# Tuning an antibody Fv against an IS200/IS605 family transposase

The target is an IS200/IS605 family transposase from Oscillatoriophycideae. The site is mostly loops: a stretch of basic and aromatic residues, a second carrying a tryptophan and more basic side chains, and the C-terminal tail.

Target sequence: MARSLRAFAHSFCSIQIHMVFVTKYRHPVLTEQIESDLIELCRSICAKNRSYLIEAKADLEMKDHLHLLIDLAPDVAVSKIANTMKTVTSREIRKRYGAELKPYYWKPVFWKRGYCAVSGGGASLEVIKSYIQSQGKDD

Starting Fv: VH: QVQLVQSGAEVKKPGSSVKVSCKASGYTFTNYVMHWVRQAPGQGLEWIGVIDPEDDAPAYNQKFKGRATITADKSTSTAYMELSSLRSEDTAVYYCARALGRYWDTLYAMGVWGQGTLVTVSS VL: QIQLTQSPSSLSASVGDRVTITCSASSSVNYMYWYQQKPGKAPKAWIYKTDKLVSGVPSRFSGSGSGTDYTLTISSLQPEDFATYYCQQYDPPSVTFGGGTKVEIK

Folding the sequences together gives this model.
């Protein structure tokens, strides 16, 4: 079923948010297996927040950021769902892949602080690309 | 101007401790990891450890585990390295060095160095 | 832990000479880093990620290598290049340095 509009109490909504999380230090740790687990976790979090994960994809070349496209319920704050996703995925991935992550992180961390979130549309991809490129610019 | 200014030279007795400070300026302190490296007279470079000031998470060369303590104070943009149970072979110039960049490929390149702190351990 | 062996430990050369310094790792590493140090001064980052020059480093310097064997080359030695050069690698979470190569005036 296309996700053009969904019913919420007194309205029909499609509020699409592009979101990006970047790994701490941009370590290339987003393997296919970790990507698969991240997608499942993010899908579950969306469902618990009456939202839909339309698409999720780790960058397979650099393996250092996760793109999400979310159809967000109108009463869910973008910052709330982003923070929940980062907290839950960081905890679960570090739990499941501790040995694999040990060479990269000497501390309990997975994601860089912050995120990018932009409302949907073609122009949003350029904003996201600029954000990813700016994360970790040298001073 | 990015600068790292270290505390002054120290003369210490065996068995004591030393704490060297490294005051950072000209950049956002929490954005870059800080390394500590020492150099004995006439000798090469030896890595002591690193800290990420964002979350106070150090890592150490195994040789110094149990003796070295690396910390950072975000409010003063100052990193510290303390070495305990000093021996004569700990006589060296101690350097702090900020990472060249924020990413993994430059995280362990030491781009900006302090002036060094001579620690002399003698009876 | 990975050990780095630099060769030679010292060398004498004249201005204008081509100078090559090698750094051999006890096991494969992804990248090599290089530092220049003059007497009484802190080291300076010189080459990072094997072959990238730090800003301000003259183009006569180059780095190359892969696996266990890496080099720093000075194409035409200048008076300001007489110094000690250190290689360095990262083997998570540890950092190790080579023993240094002193470049002296012949």

All structures and outcomes here are computed, not measured, so any statement about binding is a prediction. HC and LC mark the antibody's heavy and light chains, each numbered sequentially, and residues without a chain label belong to the target. Each variant is built on, and compared with, the best design so far, called the baseline.

## 1. HC Asp52 and HC Leu107

The first variant has glutamate in place of HC Asp52 and histidine in place of HC Leu107. The aspartate forms salt bridges with Lys24 and Lys107 and a hydrogen bond with Tyr25, and both old residues lie against that tyrosine.

The modelled interface deteriorates sharply, leaving no reliable pose to inspect. A longer acid and a polar ring may both disturb the fit around Tyr25, but their effects cannot be separated.

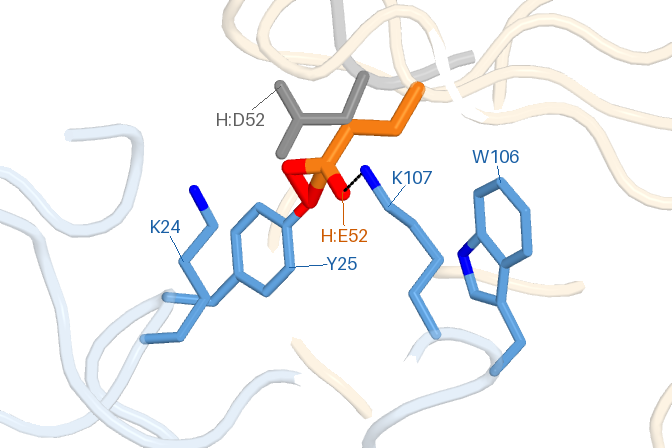
Glutamate in place of HC Asp52 near Lys24, Tyr25, Trp106 and Lys107, with the old side chain gray, the new one orange and target residues blue. Each close-up shows one of several predicted models, with close polar atoms joined by dashes; only those that persist from model to model count as bonds in the text.

## 2. HC Arg102 and LC Pro92

Glycine goes in place of both HC Arg102 and LC Pro92. The arginine hydrogen-bonds to Asp138 through its backbone but sits near the like charge of Lys112. The proline rests on Pro103.

The modelled interface holds about level, and the baseline stays. HC Gly102 makes a backbone hydrogen bond with Gly136 and HC Thr28 gains one to Asp139, while LC Gly92 only grazes Pro103. Relief of charge repulsion may be offset by lost packing.

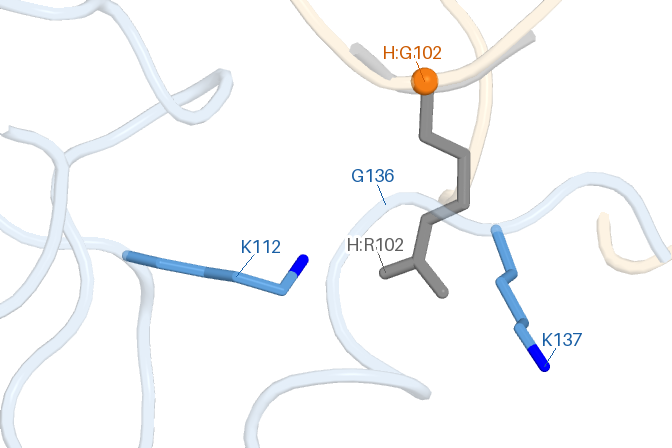
Glycine in place of HC Arg102, with Lys112, Gly136 and Lys137.

## 3. HC Tyr103 and HC Trp104

Next comes tryptophan in place of HC Tyr103 and leucine in place of HC Trp104, both in CDR-H3. The tyrosine contacts Arg26, Gln135 and Gly136 and hydrogen-bonds to the Gln135 backbone. HC Trp104 covers Arg26, His27 and Pro28, with hydrogen bonds to the backbones of Tyr25 and Arg26.

Here the modelled interface deteriorates. The pose is too uncertain to assign contacts, so crowding by the larger ring at HC position 103 is only a guess.

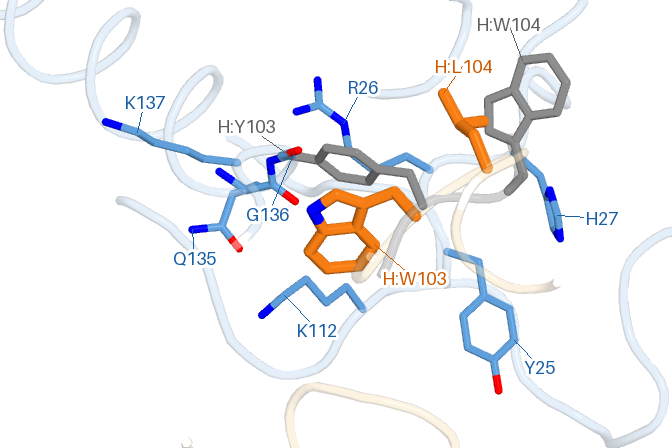
Tryptophan in place of HC Tyr103 and leucine in place of HC Trp104, near Tyr25, Arg26, His27 and Gln135.

## 4. HC Trp104

This time the only change is aspartate in place of HC Trp104, the large aromatic lying across Arg26, His27 and Pro28.

The modelled interface improves, and this becomes the baseline. HC Asp104 keeps the backbone hydrogen bond with Tyr25, stays against His27 and adds a hydrogen bond to it. A specific polar partner for the histidine seems worth more than broad coverage, and a negative charge probably suits this basic loop.

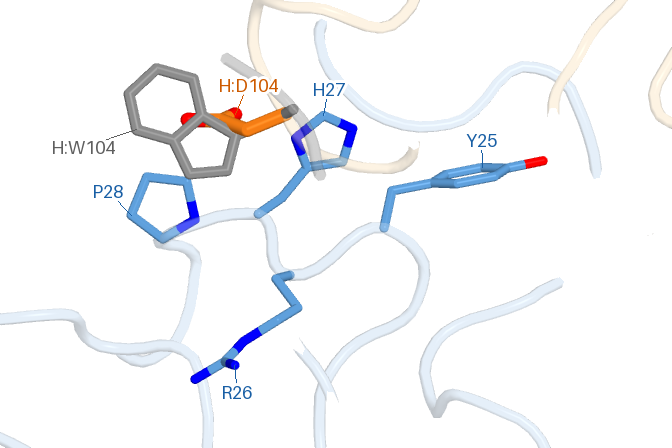
Aspartate in place of HC Trp104, beside Tyr25, Arg26, His27 and Pro28.

## 5. HC Glu54 and HC Tyr103

This variant puts tryptophan in place of HC Glu54 and leucine in place of HC Tyr103. The glutamate, in CDR-H2, pairs with Lys24 and leans on Arg113, while the tyrosine spans Arg26 and the tail.

The result is a large deterioration of the modelled interface, with no dependable pose. Trading a salt bridge for a bulky neutral ring is a plausible cause, though the leucine may contribute.

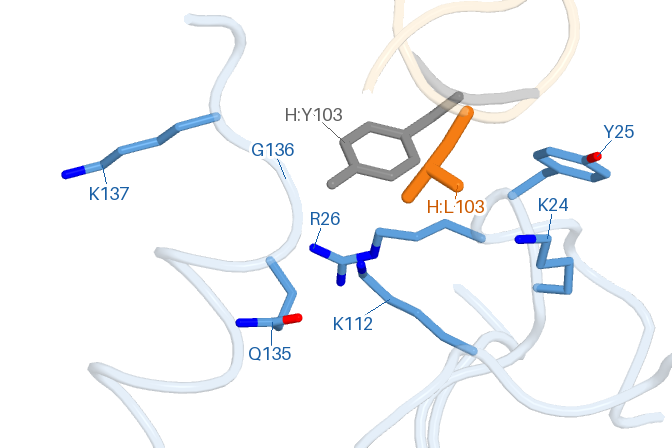
Leucine in place of HC Tyr103, overlaid on the baseline pose near Tyr25, Arg26, Gln135 and Gly136.

## 6. HC Asp52 and HC Glu54

Isoleucine goes in place of HC Asp52 and arginine in place of HC Glu54. Both acids pair with Lys24, and the aspartate also engages Lys107 and Tyr25.

The modelled interface deteriorates severely, and no trustworthy placement emerges. Electrostatics is the likely reason: two negative charges disappear and a positive one arrives opposite a basic patch.

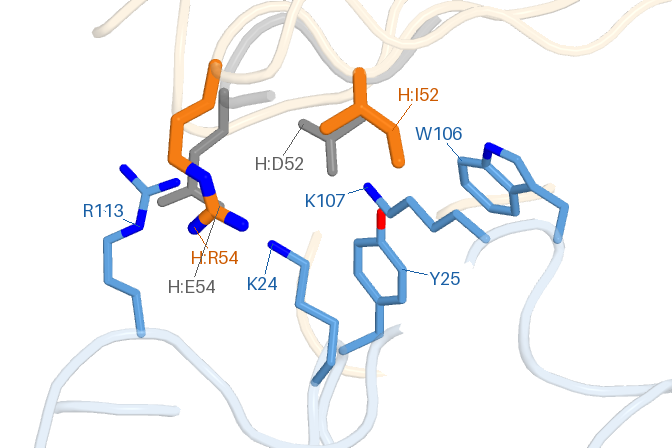
Isoleucine in place of HC Asp52 and arginine in place of HC Glu54, overlaid on the baseline pose near Lys24, Tyr25, Lys107 and Arg113.

## 7. HC Gly101 and LC Pro92

The changes are glutamine in place of HC Gly101, which has no consistent target contact, and glutamate in place of LC Pro92, which sits on Pro103.

With this pair the modelled interface deteriorates. HC Gln101 just brushes Asp139, LC Glu92 touches Pro103 and Trp106, and HC Arg102 gains a hydrogen bond to the Ser134 backbone. However, HC Asp104 loses its bond to His27. Replacing the flexible glycine may shift CDR-H3 enough to outweigh the new contacts.

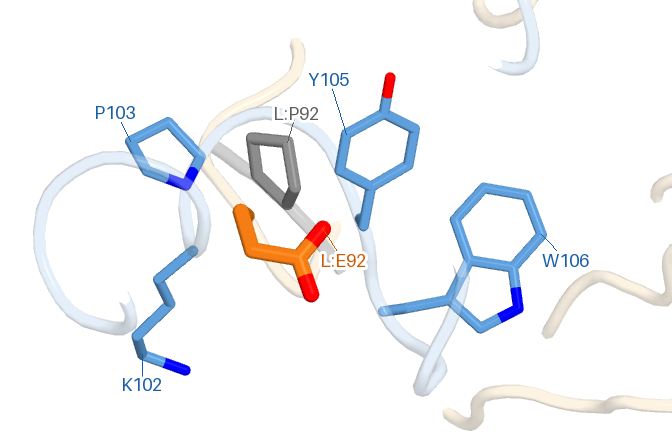
Glutamate in place of LC Pro92, with Lys102, Pro103, Tyr105 and Trp106.

## 8. HC Asp104 and LC Pro92

Here tyrosine stands in place of HC Asp104, the partner of His27, and asparagine in place of LC Pro92, the neighbour of Pro103.

The modelled interface scores essentially the same, so neither change is kept. HC Tyr104 retains the backbone bond with Tyr25 and lies against His27 and Pro28, without the hydrogen bond to the histidine. LC Asn92 still touches Pro103 and bonds to the backbones of Lys102 and Tyr105, while HC Val50 meets Trp106. These gains may balance the loss of the aspartate.

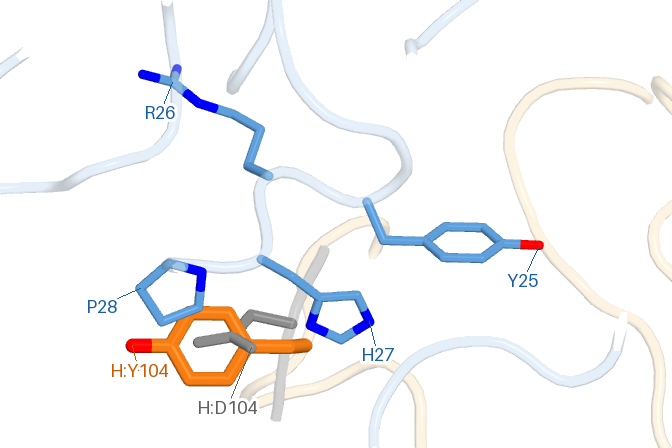
Tyrosine in place of HC Asp104, beside Tyr25, Arg26, His27 and Pro28.

## 9. HC Glu54 and HC Leu107

This variant carries lysine in place of HC Glu54 and alanine in place of HC Leu107. The glutamate contacts Lys24 and Arg113, and the leucine presses on Tyr25.

The modelled interface deteriorates greatly, with no pose firm enough to read. Charge reversal probably turns attraction into repulsion, and alanine may leave a gap beside Tyr25.

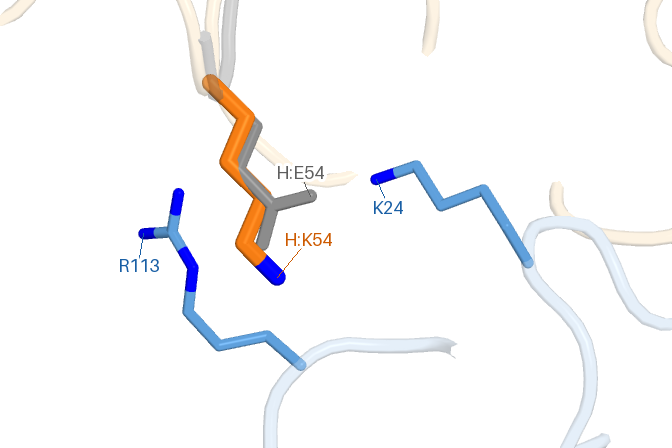
Lysine in place of HC Glu54, overlaid on the baseline pose with Lys24 and Arg113.

## 10. HC Arg102 and HC Asp104

Two earlier changes now meet: glycine in place of HC Arg102 and tyrosine in place of HC Asp104. In this baseline the arginine lies near Lys112 and hydrogen-bonds to the Lys137 backbone, while the aspartate bonds to His27.

Together they make the modelled interface deteriorate. The glycine again bonds to the Gly136 backbone, and the tyrosine again covers His27 and Pro28 without a side-chain hydrogen bond. This fits the idea that giving up HC Asp104 has a cost, which LC Asn92 may have masked in variant 8.

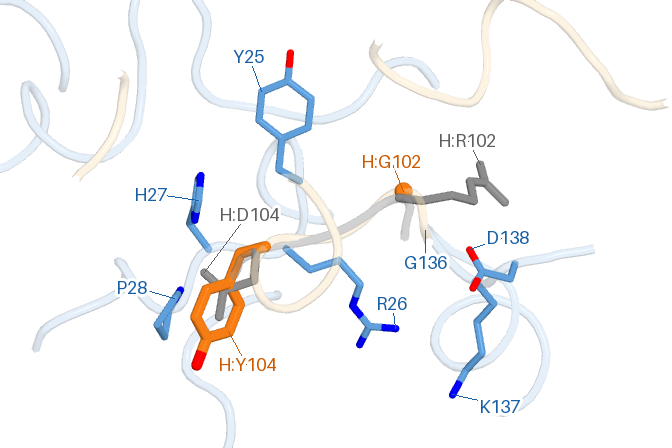
Glycine in place of HC Arg102 and tyrosine in place of HC Asp104, near His27, Pro28, Gly136 and Lys137.

## 11. HC Tyr103 and HC Tyr108

Isoleucine goes in place of HC Tyr103 and phenylalanine in place of HC Tyr108. The first tyrosine contacts Arg26, Gln135 and Gly136, and the second rests against Trp106 in this baseline.

The modelled interface improves, and both changes carry forward. HC Ile103 gives up Gln135 but adds Tyr25 while keeping Arg26 and Gly136. HC Phe108 stays on Trp106, now joined by HC Val33. Better hydrophobic packing around the two target aromatics is a reasonable explanation, though neither change can be credited alone.

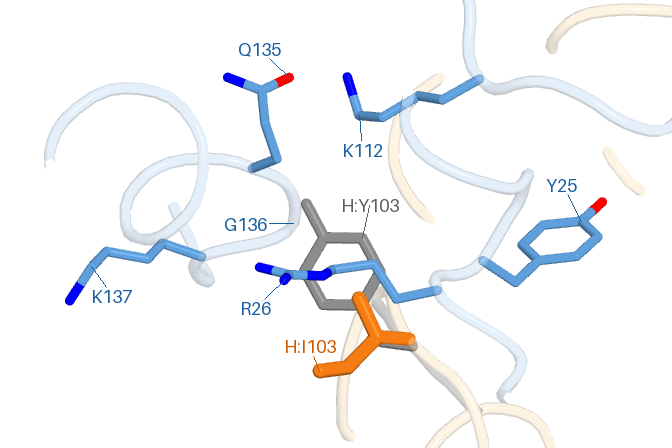
Isoleucine in place of HC Tyr103, with Tyr25, Arg26, Gln135 and Gly136.

## 12. HC Gly101

The single change is serine in place of HC Gly101, which now makes glancing contact with Asp138.

The modelled interface deteriorates. The serine finds no stable partner, so the contacts do not explain the result. Since glutamine here also came with a setback, the loop may need a backbone shape that glycine adopts most easily.

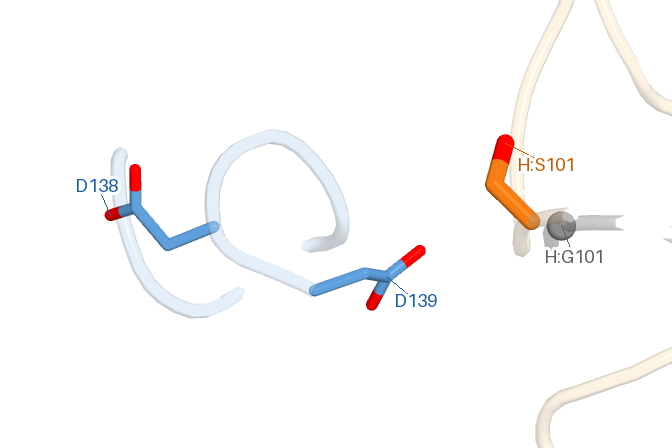
Serine in place of HC Gly101, near Asp138 and Asp139.

## 13. HC Asp55 and LC Asp91

This variant has glutamate in place of HC Asp55 and serine in place of LC Asp91. The heavy-chain aspartate forms a salt bridge with Lys107, while the light-chain one has no lasting target contact.

The modelled interface improves, and both changes enter the baseline. HC Glu55 forms salt bridges with Lys24 and Arg113, lies against Lys24, Lys107 and Val109, and hydrogen-bonds to Lys107 through its backbone. HC Asp52 loses its bridge to Lys107, and LC Ser91 has no regular target partner. The extra methylene apparently lets the acid reach further into the basic patch.

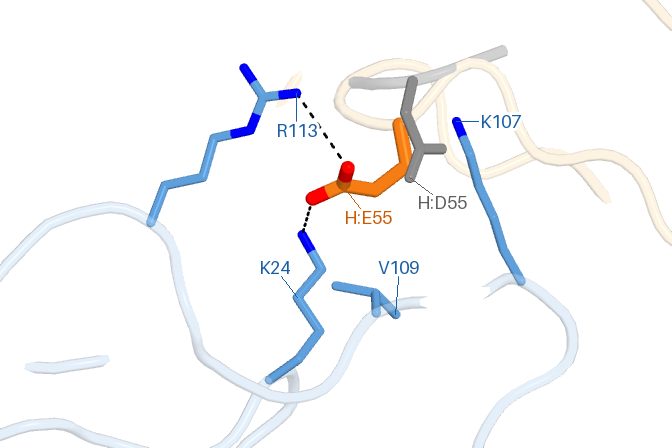
Glutamate in place of HC Asp55, among Lys24, Lys107, Val109 and Arg113.

## 14. HC Glu55

Aspartate returns in place of HC Glu55, which bridges Lys24 and Arg113. LC Ser91 stays.

On this reversal the modelled interface deteriorates. The shorter acid contacts only Lys107. HC Asp52 regains its bridge to that lysine, but HC Glu54 loses a backbone hydrogen bond to Arg113. This isolates a benefit from HC Glu55, most likely its reach, since the charge is identical.

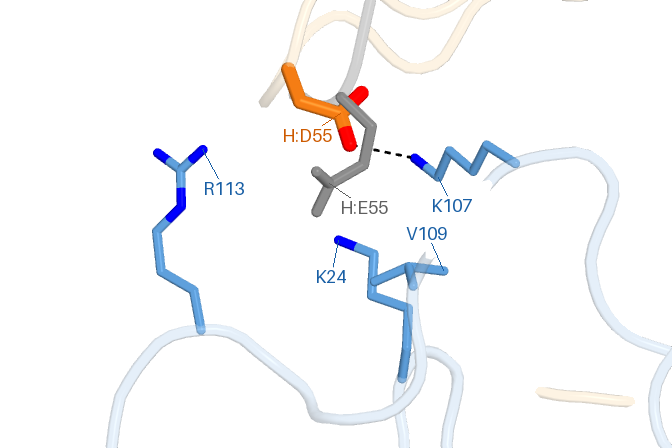
Aspartate in place of HC Glu55, among Lys24, Lys107, Val109 and Arg113.

## The best design and what the predictions favor

Variant 13 is the best overall, carrying HC Glu55, HC Ile103, HC Asp104, HC Phe108 and LC Ser91. Its modelled interface is greatly improved over the start and is predicted with confidence.

Final Fv: VH: QVQLVQSGAEVKKPGSSVKVSCKASGYTFTNYVMHWVRQAPGQGLEWIGVIDPEEDAPAYNQKFKGRATITADKSTSTAYMELSSLRSEDTAVYYCARALGRIDDTLFAMGVWGQGTLVTVSS VL: QIQLTQSPSSLSASVGDRVTITCSASSSVNYMYWYQQKPGKAPKAWIYKTDKLVSGVPSRFSGSGSGTDYTLTISSLQPEDFATYYCQQYSPPSVTFGGGTKVEIK

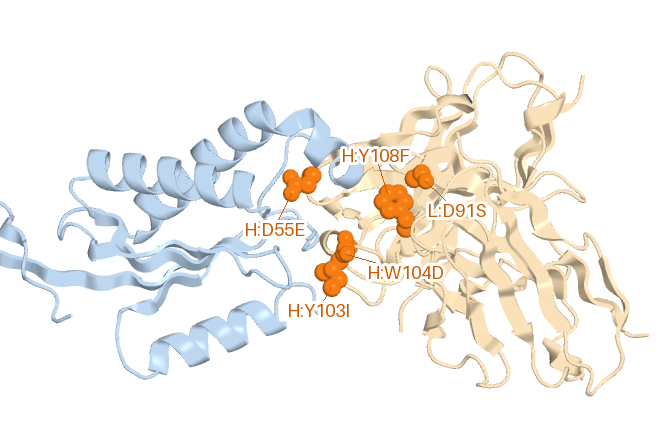
The final complex, with the target pale blue, the binder pale orange and side chains that differ from the start as orange spheres.

The predictions favor an acidic CDR-H2 facing Lys24 and Arg113: HC Asp52, HC Glu54 and the longer glutamate at HC position 55. In CDR-H3 they favor aspartate at HC position 104 for His27, aliphatic HC Ile103 and HC Leu107 around Tyr25, and aromatic HC Phe108 on Trp106. In the final model, HC Val33 and HC Ala59 also flank Trp106, while polar HC Thr28, HC Asn31 and HC Tyr32 hydrogen-bond to the acidic tail. LC position 92 looks more tolerant.

They disfavor adding a side chain at HC Gly101, shortening HC Glu55, or putting a large aromatic at HC position 104. Every large setback involves replacing HC Asp52 or HC Glu54, always as part of a double change, so the cautious reading is to keep both acids and avoid positive charge there.